# Reading a binder interface on an alanine racemase-type domain

## The surface being covered

The target is the alanine racemase N-terminal domain-containing protein from Limosilactobacillus reuteri. The binder is a 66-residue minibinder: two strands and a long helix, joined by loops.

Target sequence: MDKKHGELPADINWYMIGHLQRNKVKYIANYVTMIQSVDSLKLMNTIEKEGKKHDRIIPILIEVNVGEEESKFGVKPTLQDCMELAEASLQLPHVKLRGLMTSAPYYDDPEKTRPIFRRLRELRDKMNKQNDQLKLDVLSMGMTHDYEIAVEEGSTCVRVGTAIFCPRDYSNRQY

Starting binder sequence: MKRIINIAFPADPLFDENGKLISSEDRREIIKKAKKHAKKIKKRFERFFRGRGKNIELRFSLAFVI

Computed backbone of the complex, before any changes:
């Protein structure tokens, strides 16, 4: 009898979107559907190592700091910095780069996020043109306040909705 | 051809800091709440795209941190 992950539902996709420390990759490597927060070669190499241990090809996204917010994660929003990681991924048999991810700053007027999302899409398209082995097809962008704009600009993954939490002493919390 | 949009819901981790699953009751409740919320988001997306003539397929995922 084959038991995995304590019998997690098979129809659920498990995305790792928050910052992922290298020493925590081992806890999710056997079941994670996609790691969207990759912003360094060291993390990517750790994912490769853990993927090999589990005989899995782990899909990833490069997180790009398009808004260039201070203290935000992600690589610089330049073709050079993104291509360095992307081409490194092609040498890693247990990693599959699927695309890019960004988080836009909060604006009172969400239309101000449109240039950020357009820039991420254009960056993905330039990367594909520069190396046709990449075939990047994922844009993870758009959150609760701005997902409509992100979808109009080509998002394929939005991160919307109230935080869902374990029902332990969180009574009366509202999201 | 349909455009596929994945909707990821932020959630408390289903695993503790040592990689151990939380109780089956807690896992089921988190998933139940996620599915209920996904129905509401689906309706919002359908209204958003009504009149814009686009075929949209929504897929739902849980997003977590460790």
């Amino acid at each position: 009898m084959d038991k995995k992950h304590g019998e997690l539902p098979a129809d659920i996709n498990w995305y790792m979107i928050g910052h992922l420390q290298r020493n925590k990759v081992k806890y999710i490597a056997n079941y994670v559907t996609m790691i969207q927060s990759v912003d360094s070669l060291k993390l990517m190499n750790t994912i490769e190592k853990e993927g090999k241990k589990h005989d899995r090809i782990i899909p990833i996204l490069i997180e790009v700091n398009v808004g260039e917010e201070e203290s935000k994660f992600g690589v610089k929003p330049t073709l050079q910095d993104c291509m360095e990681l992307a081409e490194a991924s092609l040498q890693l048999p247990h990693v599959k780069l699927r695309g890019l991810m960004t988080s836009a700053p909060y604006y009172d007027d969400p239309e101000k996020t449109r240039p950020i999302f357009r820039r991420l899409r254009e960056l993905r398209d330039k990367m594909n043109k520069q190396n046709d082995q990449l075939k990047l097809d994922v844009l993870s962008m758009g959150m609760t306040h701005d997902y409509e704009i992100a979808v109009e600009e080509g998002s394929t993954c939005v991160r919307v909705g109230t935080a869902i939490f374990c029902p332990r002493d969180y009574s009366n919390r509202q999201y | 051809m349909k455009r596929i949009i994945n909707i990821a819901f932020p959630a408390d981790p289903l695993f503790d800091e040592n990689g151990k699953l939380i109780s089956s009751e807690d896992r089921r409740e988190i998933i139940k709440k996620a599915k209920k919320h996904a129905k509401k988001i689906k309706k919002r997306f359908e209204r958003f795209f009504r009149g814009r003539g686009k075929n949209i397929e929504l897929r739902f995922s849980l997003a977590f941190v460790i």

The binder covers three neighboring parts of the target. One is a loop rich in large side chains, including the target's W14 and Y15. The second is a strand running through V158 and V160. The third is a helix offering Y147, E148 and V151. Binder strand 1 (R3 to P10) lies along the target strand, binder strand 2 (ending near V65) meets the W14 loop, and the binder helix covers the target helix.

Every structure and every binding effect described here is computed; none has been measured. Each mutant is compared with the reference, meaning the best design so far.

## Strand 2 and the end of strand 1

When you put K33R and F64I into the binder, affinity for the target is predicted to hold. The reference therefore stays as it is. Binder K33, on the helix, has no steady partner, while R33 makes a hydrogen bond to the backbone of the target's F165. On strand 2, F64 packs against the target's W14, M16 and I28. I64 keeps W14 and M16 but loses I28, and its backbone still bonds with Y15. Perhaps the smaller but still hydrophobic isoleucine fills enough of this greasy site.

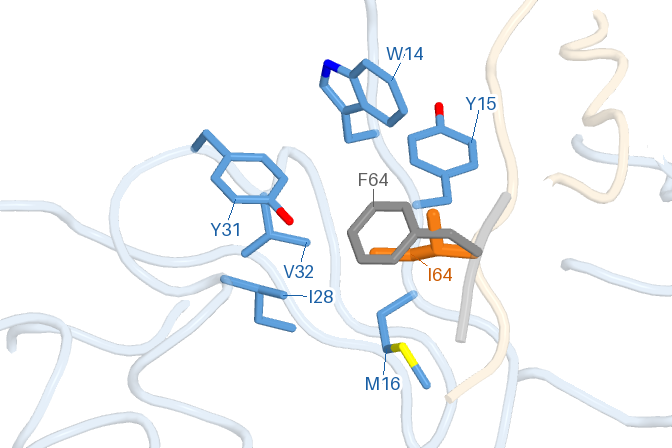
F64I in close-up, with the old side chain in gray, the new one in orange and the target's W14, Y15, M16, I28, Y31 and V32 in blue. In every panel, a dashed line is a polar contact in that particular model; the discussion ignores those that don't recur across predictions.

Provided P10Y, N18R and R44K are present, the binder's hold on the target is predicted to stay about as firm as before, and the reference is kept. P10, at the end of strand 1, only grazes the target around V160 and T162. Y10 packs on the target's I17, R159, V160 and G161, and its backbone bonds with V160. On the helix, R44 gives up its hydrogen bond to the target's Y147 when it becomes lysine. Residue 18, in the loop, stays loosely near Y27 either way. The gain at 10 may simply offset the loss at 44.

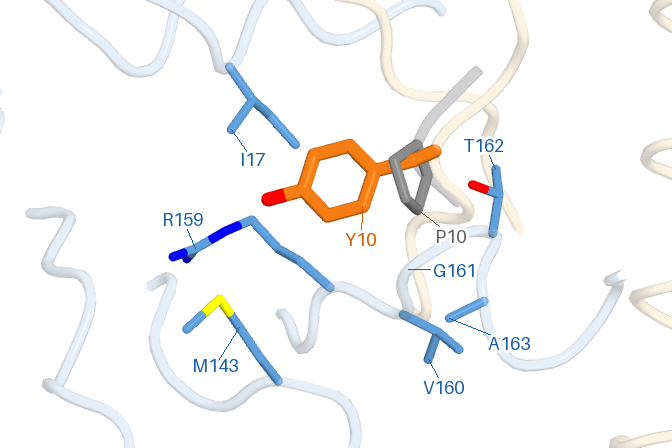
P10Y in close-up, with the target's I17, M143, R159, V160, G161, T162 and A163.

## The loop, the helix and the binder's last residue

Adding I22R and R28D to the binder should make binding much tighter, according to the prediction, and this mutant becomes the new reference. The direct contacts don't explain it. I22, in the loop, touches nothing steadily, and R22 ends up near the target's R168, a like charge that ought to be mildly unwelcome. Residue 28, on the helix, has no steady contact before or after. What does change is the pose: binder F9 and P13 now pack on the target's F165, and A11 on W14, while I7 and F45 leave V158 and I31 leaves P9. The benefit may come from this resettling, but which edit causes it remains open.

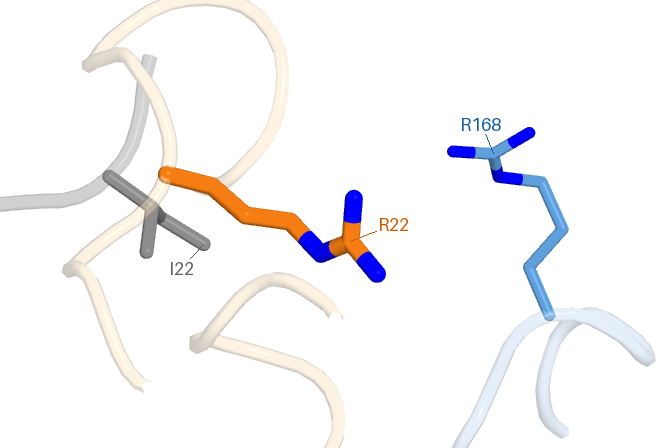
I22R in close-up, with the old binder laid onto the new pose and the target's R168 drawn.

If I had to sum up N6T, H37V and I66L in a word, it'd be "better", as a prediction, and the three edits are carried forward. On strand 1, N6 hydrogen-bonds to the target's Y15. T6 loses that bond but still packs on Y15 and C157 and keeps its backbone bonds with T156 and V158. On the helix, H37 packs on the target's I164, and V37 on A163. At the binder's last residue, L66 keeps all the contacts of I66: W14, M16, I28 and Y31, plus the backbone bond with Y15. R22 also moves away from R168. Valine's hydrophobic side chain may suit its nonpolar neighbors better than histidine, though the edits came together and can't be ranked.

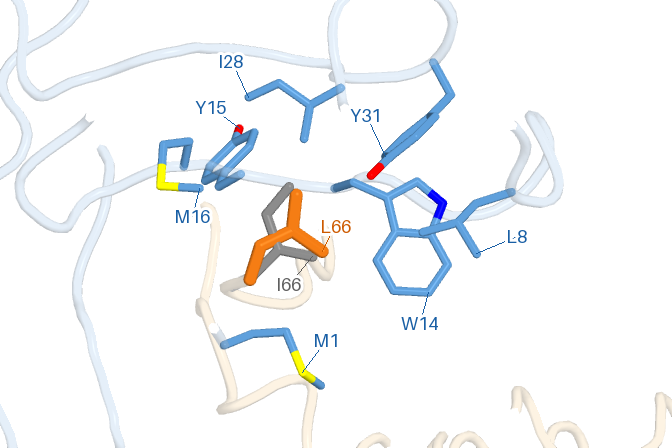
I66L in close-up, with the target's M1, L8, W14, Y15, M16, I28 and Y31.

## The start of strand 1 and the long loop

R3Q together with F64I appears, in the prediction, to impair binding to the target severely, so the reference stands. R3 opens strand 1, where its side chain hydrogen-bonds to the backbone of the target's V151 and S155 and packs on V151. Q3 only brushes S155. On strand 2, F64 packs on I12 and W14; I64 packs on M1 and W14 and gives up its backbone bond with N13, which binder L62 picks up. Binder L14 and F15 also lose contacts with the W14 loop. Glutamine is shorter than arginine and uncharged, a likely reason for the lost anchor. F64I was neutral beside K33R, which points suspicion at R3Q, but that was in an earlier pose.

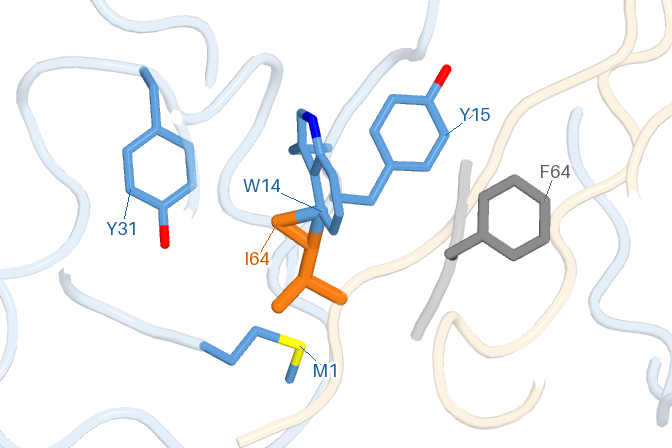
F64I in close-up, with the old binder laid onto the new pose and the target's M1, W14, Y15 and Y31 drawn.

When you put E17V into the binder, predicted affinity for the target holds, and the reference does not change. Residue 17 sits in the loop and has no steady target contact as glutamate or as valine. Elsewhere, R44 gains a hydrogen bond to the target's Y147, while F15 leaves H5 and R52 loses a salt bridge with E111. With no partner at 17, swapping a charge for a small hydrophobic group probably costs little.

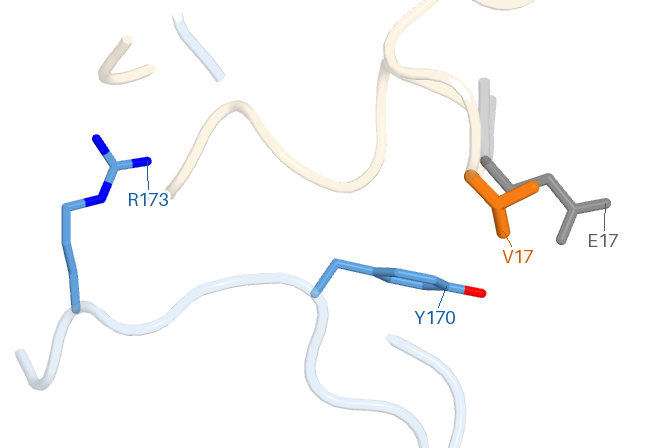
E17V in close-up, with the target's Y170 and R173.

Provided L14W, E17W and F45K are present, the binder's hold on the target is predicted to loosen dramatically. The reference stays. In the loop, L14 packs on the target's W14, but its tryptophan replacement only grazes Y31. W17 finds a new contact with C166. On the helix, F45 packs on Y147, E148 and V151, whereas K45 merely skims Y147. The pose shifts too, and I7, A11 and F15 each lose a contact. Trading an aromatic ring for a charge beside V151 is a plausible part of the cost, but the three edits aren't separated.

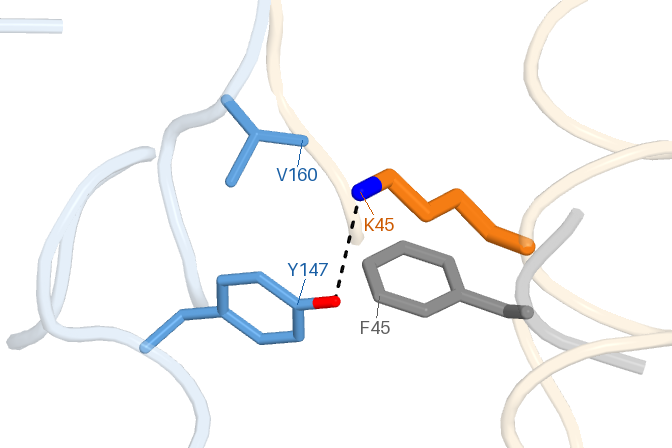
F45K in close-up, with the old binder laid onto the new pose and the target's Y147 and V160 drawn.

## The far end of the helix

Adding F49M to the binder should make binding tighter, the model predicts, and M49 joins the reference. This edit stands alone, so the gain belongs to it. F49 packs on the target's V151 and E152; M49 keeps only E152. Elsewhere, binder D12 gains a salt bridge with the target's R173, and P10 packs on R173, while R52 and K54 each lose a salt bridge. With contacts both won and lost, the list doesn't settle why methionine does better.

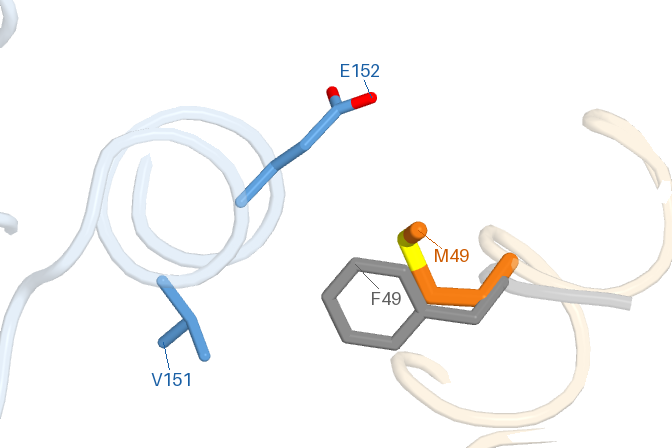
F49M in close-up, with the target's V151 and E152.

If I had to sum up I5V and F48H in a word, it'd be "neutral", again by prediction, and the reference remains. On strand 1, I5 packs on the target's V151 and T156, and V5 adds V158. On the helix, F48 packs on E148 and E152. H48 still packs on E148 and forms a hydrogen bond to E152. Both replacements keep the character their surroundings can use: hydrophobic at 5, and at 48 a ring that can also bond with an acid.

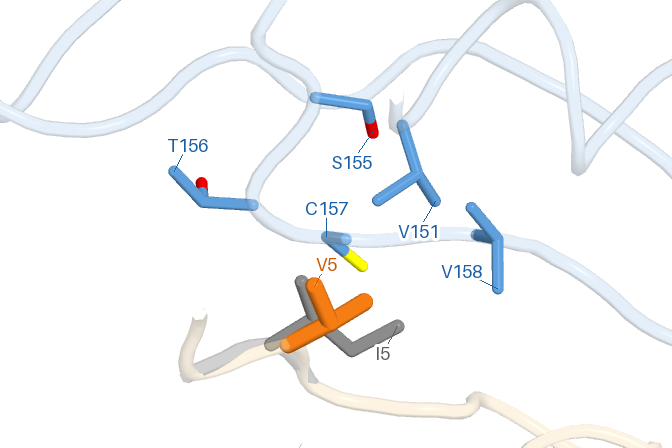
I5V in close-up, with the target's V151, S155, T156, C157 and V158.

## The turn into the helix, and strand 2 again

L21P, F48H and L62V together appear to impair binding to the target, in the prediction, so the reference is unchanged. In the loop, L21 packs on the target's P9, and P21 on L8 instead. H48 again exchanges packing on E152 for a hydrogen bond. On strand 2, residue 62 keeps its backbone hydrogen bond to N13 as valine. P10 loses R173. Since F48H was tolerated beside I5V, L21P and L62V look the likelier culprits, though nothing here separates them.

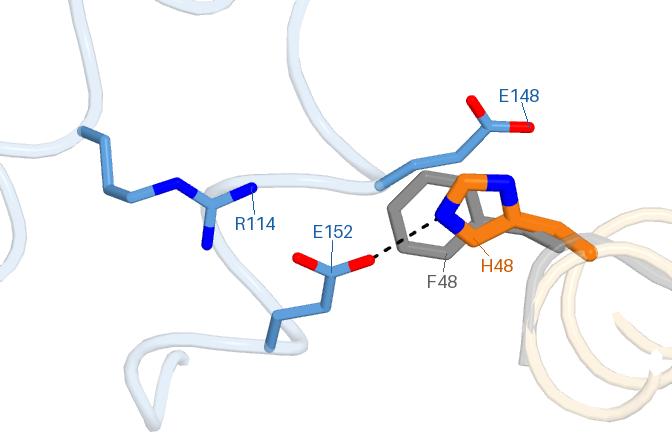
F48H in close-up, with the target's R114, E148 and E152.

When you put L21P and R27V into the binder, affinity for the target is predicted to fall, and the reference holds its place. P21 leaves the target's P9 for K4, E7 and L8. R27, early in the helix, only brushes P9 and I12, while V27 packs on L8 and P9. Yet I31 loses I12. More local contacts do not bring a better prediction, and the contacts don't say why.

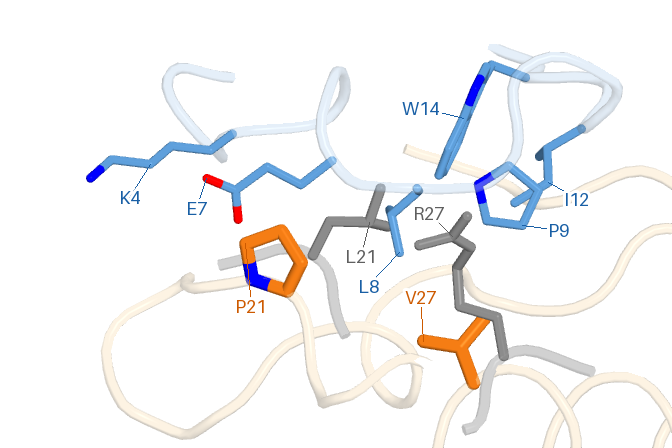
L21P and R27V in close-up, with the target's K4, E7, L8, P9, I12 and W14.

Provided G19H and F48H are present, the binder's hold on the target is predicted to stay the same, and so does the reference. G19, in the loop, hardly meets the target's H5, and H19 has no steady contact. H48 makes its familiar hydrogen bond to E152. I30 gains F165, while P10 and D12 both lose R173. The histidine at 48 may be repaying lost packing with polar contact.

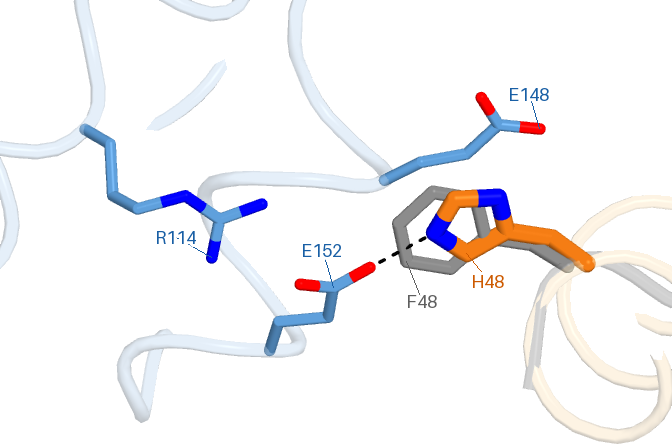
F48H in close-up, with the target's R114, E148 and E152.

Adding G19H, S61A and L62V to the binder should make binding weaker, by prediction, so none is carried forward. This time the backbone of H19 forms a hydrogen bond to the target's H5. Residue 61, on strand 2, has no steady contact as serine or alanine, and V62 keeps the backbone bond to N13. The listed contacts don't explain the drop.

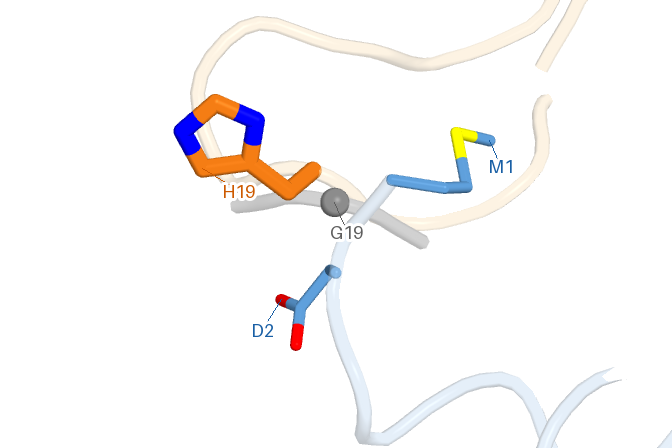
G19H in close-up, with the target's M1 and D2.

If I had to sum up K40R and L62V in a word, it'd be "worse", as predicted, and the reference stays. Residue 40, on the helix, touches nothing steadily and keeps its positive charge. V62 retains the backbone bond to N13, and I30 even gains F165. Valine is smaller than leucine, so lost bulk at 62 is a reasonable suspect, but no contact change confirms it.

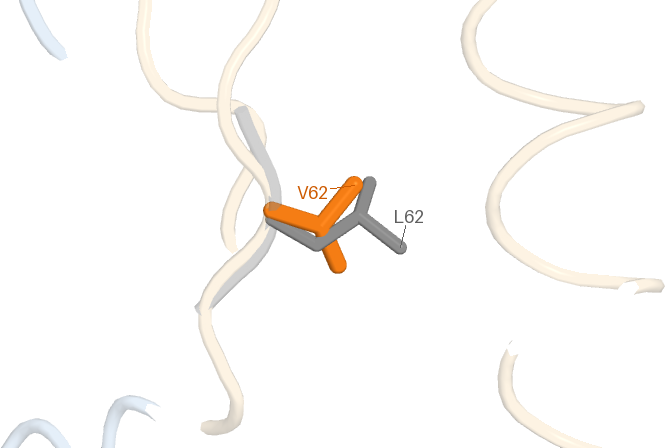
L62V in close-up, where no target residue is close enough to be drawn.

## The outer ends of both strands

P10I and V65R together appear to impair binding to the target, with a large predicted loss, and the reference is kept. P10 now packs on the target's Y170, R173 and Y175. I10 leaves all three for I17, R159 and V160, and gains backbone bonds with V160 and T162. On strand 2, V65 packs on I17; R65 adds G18 and Y170. The pose shifts, and I5, I7 and A11 lose contacts with T156, V160 and W14. Losing the proline's three partners may matter, but the arginine's share can't be separated.

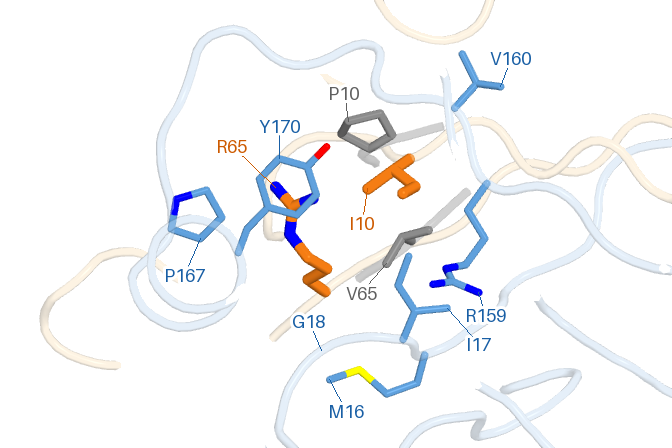
P10I and V65R in close-up, with the target's M16, I17, G18, R159, V160, P167 and Y170.

## What this target wants from a binder

The best design overall carries N6T, I22R, R28D, H37V, F49M and I66L, and its predicted binding is far better than the starting design's.

Final binder sequence: MKRIITIAFPADPLFDENGKLRSSEDRDEIIKKAKKVAKKIKKRFERFMRGRGKNIELRFSLAFVL

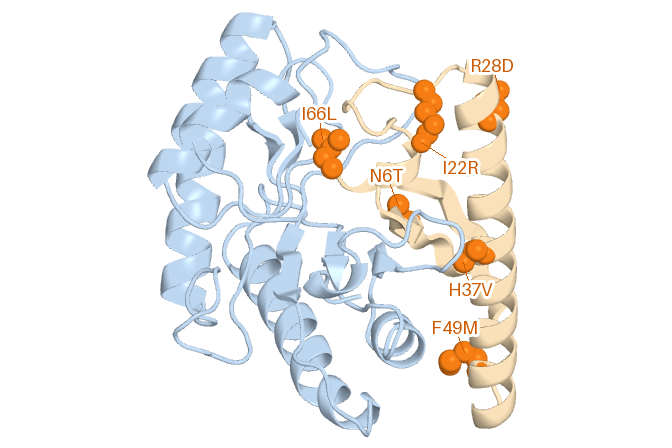
The whole final complex, with the target in pale blue, the binder in pale orange and the side chains that differ from the start as orange spheres.

The predictions favor a hydrophobic strand 1 along the target's V158 and V160, with backbone bonds holding it in register. At its start they favor arginine at 3, reaching the backbone of V151 and S155; glutamine there came with a severe loss, though alongside F64I. At its end, proline at 10 suits the final pose.

Against the target's W14 loop, they favor large hydrophobic side chains at 14, 64 and 66. Isoleucine at 64 gave mixed results in company. Leucine is the safer choice at 62, since every combination containing L62V was predicted to be worse, and at 21, where both combinations with proline were too.

On the helix, an aromatic at 45 fits beside Y147 and V151, and lysine there is best avoided, with the caution that it was tried only in a group. Methionine at 49 has the clearest support, because it was tested alone. Position 48 seems to accept phenylalanine or histidine next to E148 and E152. Position 17 tolerates valine.

The broader lesson is to protect the anchors and the pose before chasing extra contacts: several mutants gained contacts locally and were still predicted to bind worse.